User: An exposed phenylalanine stands out on the surface of this calcium-binding protein from Nostoc, and a three-helix minibinder is modelled against it. These are the starting sequences.
Target: MADYRIRFSDPNDPLAVFQYDTEITGTQFNNRLQGTNSSDLIRGGAGNDTLLGGNGNDILIGIGNYNETDRDVLTGGGGVDIYVAGNGEANFYNNPTGDAIITDYNSSETIVINGDRELRFAAKSVANVGTSSPDLIISAGNLSQVIIQDFGSTNNLNFFKTDYEGENDLGGVFLV
Starting binder: MSPEHYEEAFKLAIRVYKETGNPEKAIQAFLEFQEKVLKEHPEEKNPLPPEKIRNIVLYGISELEARR

In silico complex, binder last:
């Protein structure tokens, strides 16, 4: 059984505006973190982590700080989930060996990526990721950030940047 | 909606949050803007579903609060 910490919404937590019931945080080691049937906030931390949201509207963050180097596998499960690979300051996967693999993305869900560097989209079948169907690789510069498993087209994606011209409070977050 | 219209909707939502302190009002503002745009521009496609709008607005609010 993973070590879970259950938290009620905390008004001092920046993510408290998301109505989640449980917060689960990994360690610096490779973790397999299983969410509940409720809305969860799951943070893998360092290490090659597997995050399983379960049912509910979950927030999955494979790596919590930029400059971590690991590959994480994120499965949102049921509900409408959010996958976070970057914030307004930077992308979290800033090393050639790390990225986030999202196994069950659908277009009603959201992927958060920093878009200050040019984002690139490539469809190809990635070795050991899903089936032989093409995956979608989202890269910032030459560094892979997110691989959407078996999702080989941008046709059902909506992209926009969160910058507010004249008031750049939020930075250059790209929402997919 | 076009990417430009979605950006406008998001800016409106954040402004409403800054003025009211109320995430639900910000989410509603985005939804109403989208409905108006889609009525005025029926050629535009790919409306965002309500739960995705909620997540986008709440994520924007969380980024705003993290900078305070």
Which residue is that, and what surrounds it?

Reply: It is the target's Phe160. In the starting model, the binder's Tyr6 and Phe10 (first helix) and Ile56 (third helix) pack against it. Further along the third helix, Leu58 and Tyr59 meet the target's Phe18, while Lys52, Glu63 and Arg67 hydrogen-bond to target backbone. Every structure and every verdict on binding here is computed; nothing has been measured.

User: Trial 1 pairs p.Leu58Phe with p.Arg67Gln, both in the binder's third helix. What happens?

Reply: The pair is predicted to impair binding, so the starting design remains the current lead. Leu58 had packed on the target's Val17 and Phe18, and Arg67 had hydrogen-bonded to the backbone of Asp169 and Leu170. The variant's placement is too uncertain to read new contacts. Losing arginine's charge and length may matter, but the two substitutions can't be separated.

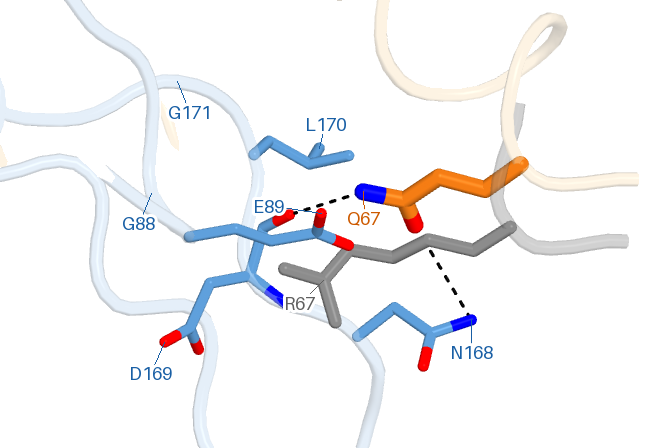
p.Arg67Gln, with the old side chain gray, the new one orange and target residues including Asp169 and Leu170 blue. Here and below, any dashes link polar atoms that lie close in one sampled model; the text goes by what most predictions agree on, which may be fewer bonds.

User: Trial 2 takes p.Tyr6Phe in the first helix with p.Lys52Gln in the third. How does that compare?

Reply: It comes out ahead in the prediction and becomes the current lead. Phe6 still packs on the target's Phe160, now without a hydroxyl. Gln52 keeps the hydrogen bonds to the backbone of Ser107 and Glu109, and Asn55 gains one to the backbone of Val80. Perhaps an uncharged side chain serves as well as lysine at 52, though the credit is shared.

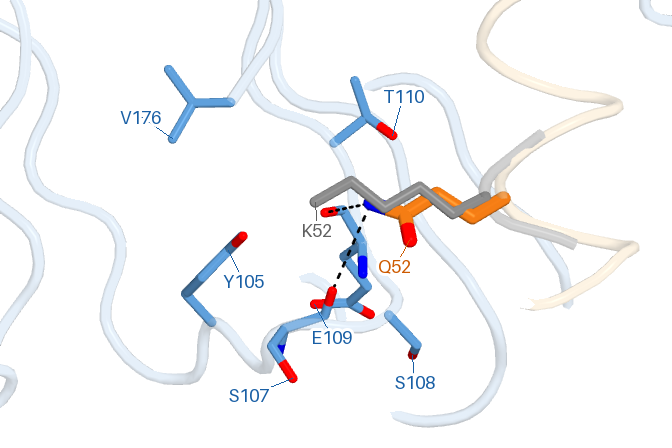
p.Lys52Gln beside the target's Ser107, Ser108 and Glu109.

User: Trial 3 combines p.Glu8Lys in the first helix with p.Tyr59Trp in the third. Does the larger aromatic ring fit?

Reply: Predicted binding is stronger, and this design is the new current lead. Tyr59 had packed on the target's Phe18, Val84 and Val112 and hydrogen-bonded to the backbone of Gly86. Trp59 gives up that bond but adds packing on Leu15 and Phe174. Its broader ring probably suits this greasy patch. Residue 8 has no steady target contact before or after, so its share is unclear.

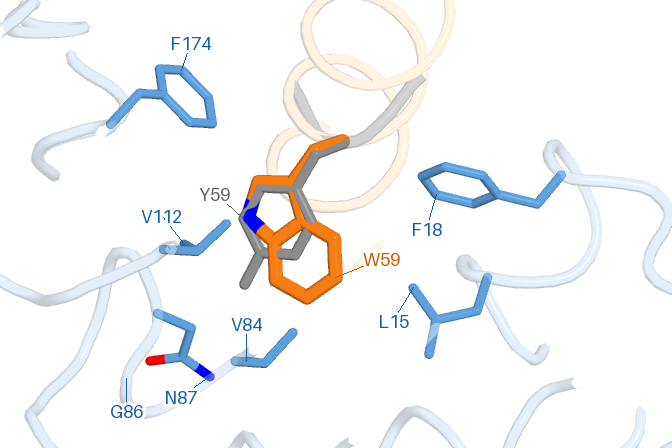
p.Tyr59Trp among the target's Leu15, Phe18, Val84, Val112 and Phe174.

User: In trial 4, p.Phe6Lys and p.Gln52Arg put two positive charges into the binder. What does the prediction say?

Reply: The modelled interaction gets much weaker, and the current lead stays. Phe6 had packed on the target's Phe160 and Phe174; Lys6 keeps only Phe160 and hydrogen-bonds to Asn158. Arg52 still bonds to the backbone of Glu109, but loses the backbone bonds to Ser107 and Ser108 and the bond to Thr110. Charge may sit poorly beside these aromatic rings, though either substitution could be to blame.

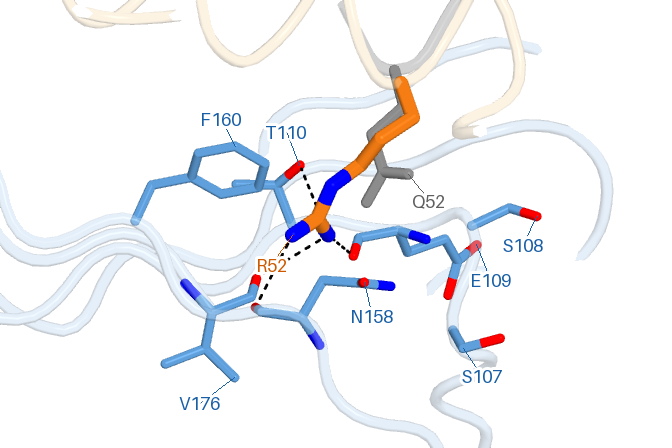
p.Gln52Arg near the target's Ser107, Ser108, Glu109 and Thr110.

User: Trial 5 stays in the third helix with p.Glu51Arg and p.Ile61Pro. How does it fare?

Reply: It is a far poorer predicted binder, and the current lead stands. Glu51 had packed on the target's Val80, while Ile61 only grazed Val17. No trustworthy pose emerges for the variant, so contacts can't explain the drop. Proline tends to break helices, which is one plausible reason; the charge reversal at 51 is not ruled out.

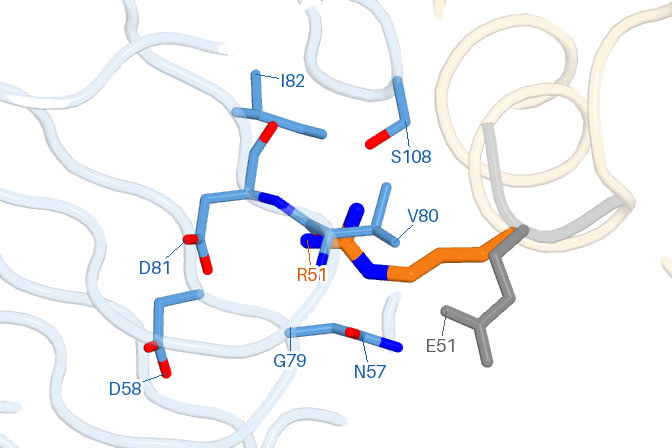
p.Glu51Arg, laid onto the earlier design's pose, near the target's Asn57 and Val80.

User: Trial 6 returns to p.Phe6Lys, now with p.Val37Ile in the second helix. And the outcome?

Reply: Predicted binding is weaker, and the current lead is kept. Residue 37 has no steady target contact in either version, which points toward position 6. There Lys6 still packs on the target's Phe160 but trades Phe174 for Val176. Losing an aromatic, uncharged side chain is the likely cost. Trp59 also loses its packing on Leu15.

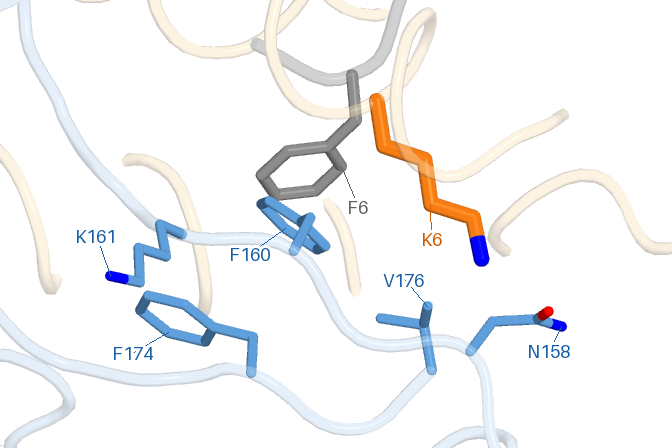
p.Phe6Lys beside the target's Phe160, Phe174 and Val176.

User: Trial 7 tests p.Lys11Asn in the first helix and p.Ile61Leu in the third. What does it do?

Reply: It falls far behind in the prediction, so the current lead holds. Lys11 had packed on the target's Tyr164; the shorter Asn11 has no steady contact. Leu61 merely brushes Val17, as Ile61 did. The lost reach at 11 is the more visible change, but packing by Trp59, Ser62 and Ala66 on the target's Leu15 and Pro14 also disappears.

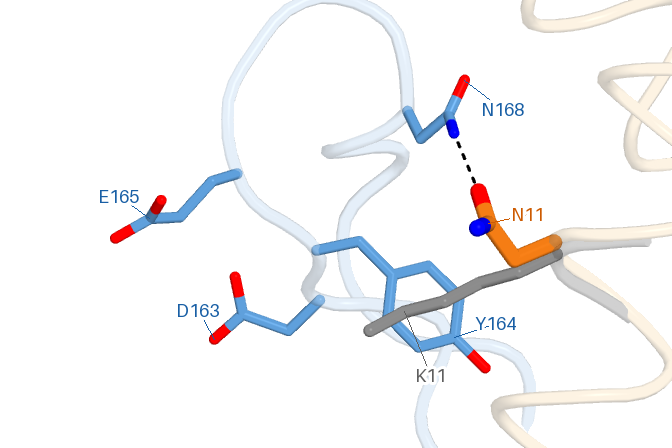
p.Lys11Asn near the target's Tyr164.

User: Trial 8 makes p.Val16Arg in the first helix and p.Ala66Met near the end of the third. Is that any different?

Reply: It is predicted to improve binding and becomes the current lead. Residue 16 has no steady target contact before or after. Ala66 had packed on the target's Pro14; Met66 reaches Leu15 as well, plausibly because it is longer and still greasy. Elsewhere, Pro3 now packs on Phe160, Leu64 on Glu167, and Arg67 forms a salt bridge with Glu89.

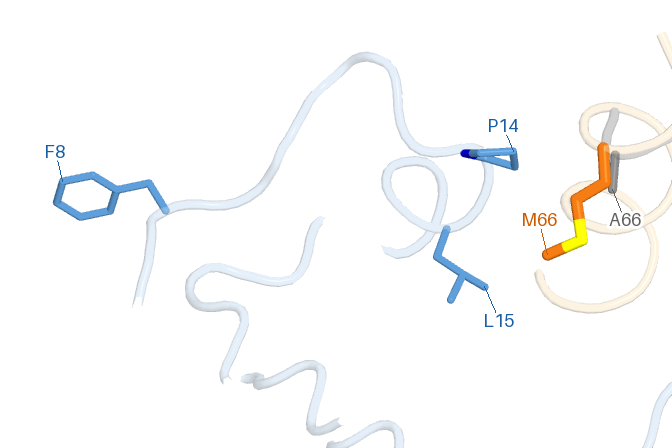
p.Ala66Met against the target's Pro14 and Leu15.

User: Trial 9 brings p.Phe6Trp together with p.Ser62Gln in the third helix. Does more bulk pay?

Reply: No: the pair is predicted to impair binding severely, and the current lead remains. Trp6 packs on the target's Asn158 and Phe160 but misses Phe174. Gln62 leaves Pro14 and Leu15 for Phe8 and a hydrogenbond to the backbone of Arg7. Either side chain may simply be too large for its place; the trial can't say which matters more.

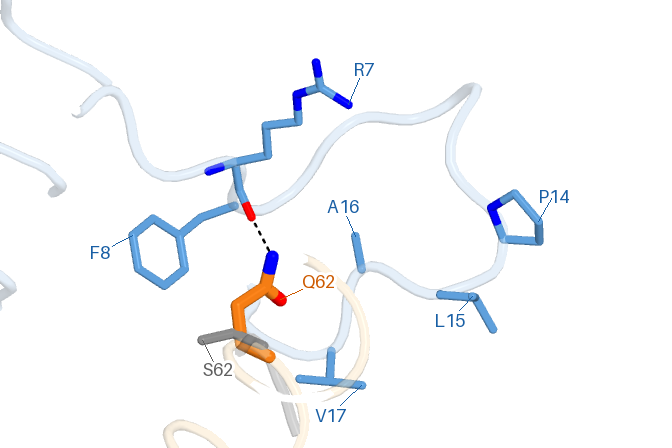
p.Ser62Gln near the target's Arg7, Phe8, Pro14 and Leu15.

User: Trial 10 has p.Ile56Met and p.Leu64Pro, both in the third helix. What follows?

Reply: The modelled interaction gets far weaker, and the current lead is unchanged. Ile56 had packed on the target's Phe174 and Leu64 on Glu167. The variant's interface can't be placed reliably, so the contacts offer no explanation. A proline within the helix is a reasonable suspect, leaving the effect of methionine at 56 unknown.

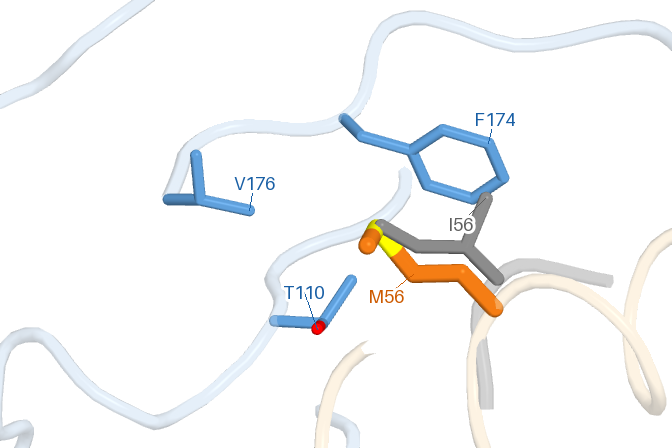
p.Ile56Met beside the target's Thr110, Phe174 and Val176.

User: Trial 11 changes both ends of the binder's chain: p.Pro3Tyr and p.Leu58Met. How does it rank?

Reply: It comes out behind in the prediction, and the current lead stays in place. Both new side chains keep the old partners: Tyr3 packs on the target's Phe160, and Met58 on Val17 and Phe18. The direct contacts therefore don't explain the result. Losses appear elsewhere, including the salt bridge from Lys18 to the target's Glu167.

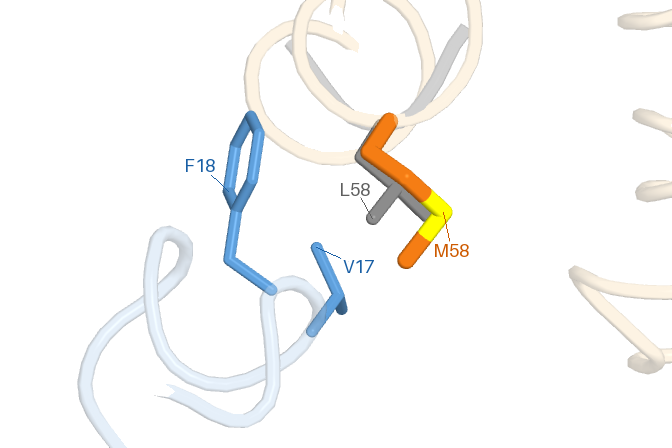
p.Leu58Met packed near the target's Val17 and Phe18.

User: Trial 12 puts p.Glu7Lys in the first helix and p.Arg67Ala in the third. Which way does it go?

Reply: Predicted binding is much weaker; the current lead stands. Lys7 gains a salt bridge with the target's Asp163, where Glu7 had only light contact. Ala67, however, loses the salt bridge with Glu89, the hydrogen bond to the backbone of Asn168 and the packing on Leu170. Alanine is too short and neutral to replace those, a likely but not isolated cause.

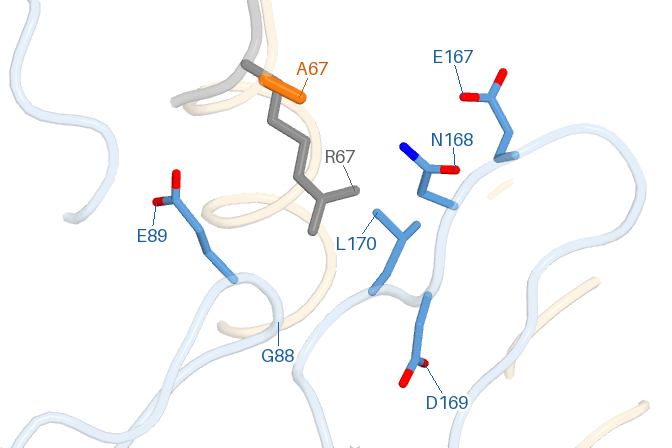
p.Arg67Ala near the target's Glu89, Asn168 and Leu170.

User: Trial 13 repeats p.Lys11Asn, this time alongside p.Glu63Lys in the third helix. The result?

Reply: The variant is a far poorer predicted binder, so the current lead is retained. Lys11 had packed on the target's Tyr164. Glu63 had hydrogen-bonded to the backbone of Gly88 and Gly171 and packed on Asn87, Leu170 and Gly171. No dependable pose shows what replaces them. Reversing the charge at 63 may hurt, but the loss of Lys11 is an equally open explanation.

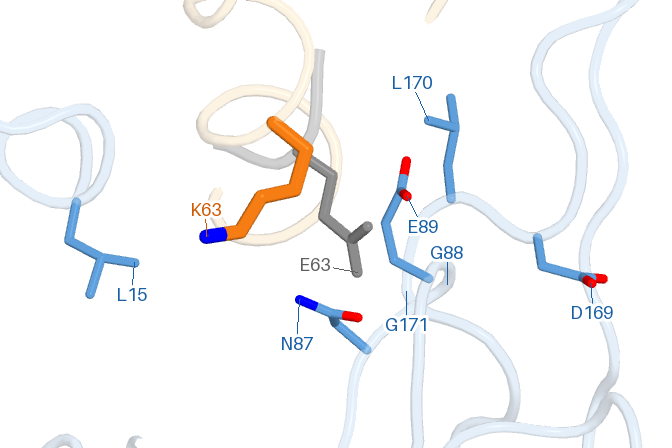
p.Glu63Lys, laid onto the earlier design's pose, by the target's Asn87, Gly88 and Gly171.

User: Trial 14 tries p.Glu7Asn and p.Asn55Asp, two changes of charge with little change in size. Do they matter?

Reply: They are predicted to impair binding strongly, and the current lead persists. Asn55 had packed on the target's Phe18 and Ile82 and hydrogen-bonded to the backbone of Val80; Glu7 barely met Asp163. The variant's pose is unreliable, so the contacts leave the cause open. A new negative charge at 55 may be unwelcome there.

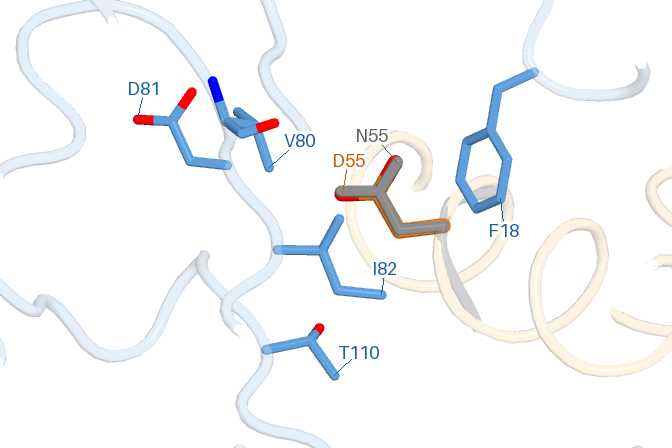
p.Asn55Asp, laid onto the earlier design's pose, near the target's Phe18, Val80 and Ile82.

User: Trial 15 revisits p.Glu51Arg, now with p.Ile56Val one helical turn or so along. What changes?

Reply: The modelled interaction gets much weaker, leaving the current lead as it was. Arg51 still packs on the target's Asn57 and Val80 but loses Glu51's hydrogen bond to Asn57. Val56, a smaller side chain, gives up Phe174 for a faint touch on Thr110. Both losses could contribute, as could the missing contacts from Lys18 to Tyr164 and Glu167.

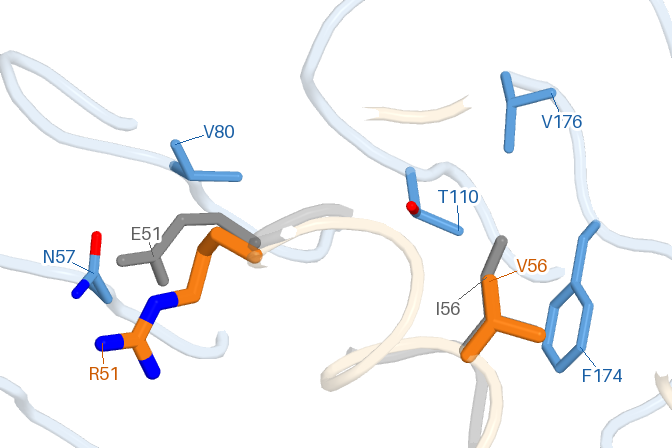
p.Glu51Arg and p.Ile56Val with the target's Asn57, Val80, Thr110 and Phe174.

User: Trial 16 sets p.Gln52Lys beside p.Trp59Tyr, bringing back the starting residues at both positions. Where does that land?

Reply: It lands far behind in the prediction, and the current lead is not replaced. Lys52 keeps the hydrogen bonds to the backbone of Ser107 and Glu109 but loses the one to Thr110 and the packing on Val176. Tyr59 holds Leu15, Phe18 and Val112 while losing Ile82, Val84 and Phe174. The smaller ring covers less of the greasy patch, a likely part of the drop.

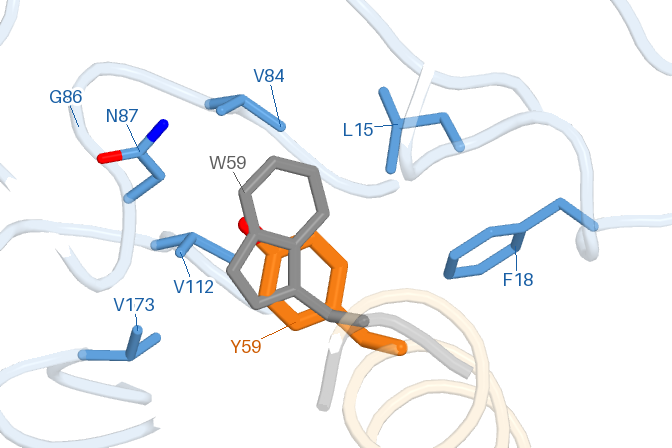
p.Trp59Tyr near the target's Leu15, Phe18, Val84 and Val112.

User: Which design is the overall best, then?

Reply: The one from trial 8, a far better predicted binder than the start. It carries p.Tyr6Phe, p.Glu8Lys, p.Val16Arg, p.Lys52Gln, p.Tyr59Trp and p.Ala66Met.
Final binder: MSPEHFEKAFKLAIRRYKETGNPEKAIQAFLEFQEKVLKEHPEEKNPLPPEQIRNIVLWGISELEMRR

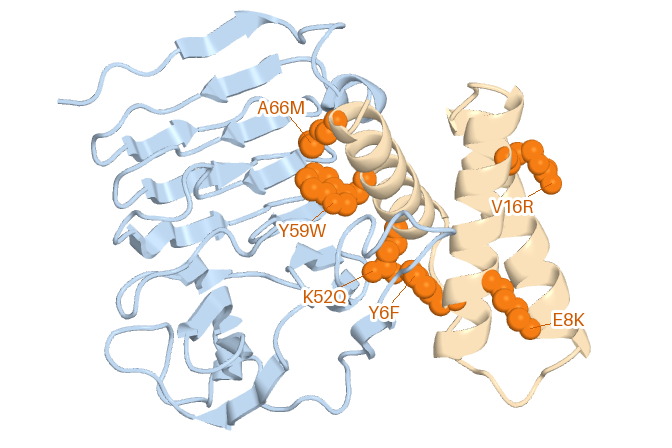
The whole final complex, with the target pale blue, the binder pale orange and the side chains that differ from the start as orange spheres.

User: What does this target want from a binder?

Reply: The predictions favor a greasy, well-fitted core. Position 59 seems to want tryptophan, spread over the target's Leu15, Phe18, Val84, Val112 and Phe174. Position 6 favors phenylalanine against Phe160 and Phe174: lysine ranks behind twice, and tryptophan falls behind in a paired trial. Leucine at 58 and isoleucine at 56 are best kept, though their replacements were never tested alone. Methionine at 66 looks useful over Pro14 and Leu15.

Around that core, polar side chains need the right length and charge. Glutamine at 52 suits the backbone of Ser107 and Glu109 and also reaches Thr110. Asparagine at 55, glutamate at 51 and 63, and arginine at 67 keep hydrogen bonds that their tested replacements lose or leave unresolved. Lysine at 11 covers Tyr164, and both trials with asparagine there rank far behind.

What to avoid, with the doubt that paired substitutions leave, is charge at 6, a shortened side chain at 11 or 67, reversed charge at 51 or 63, and proline inside the third helix. Nor does one added salt bridge guarantee a gain: Lys7 makes one with Asp163 in a design that still ranks far behind.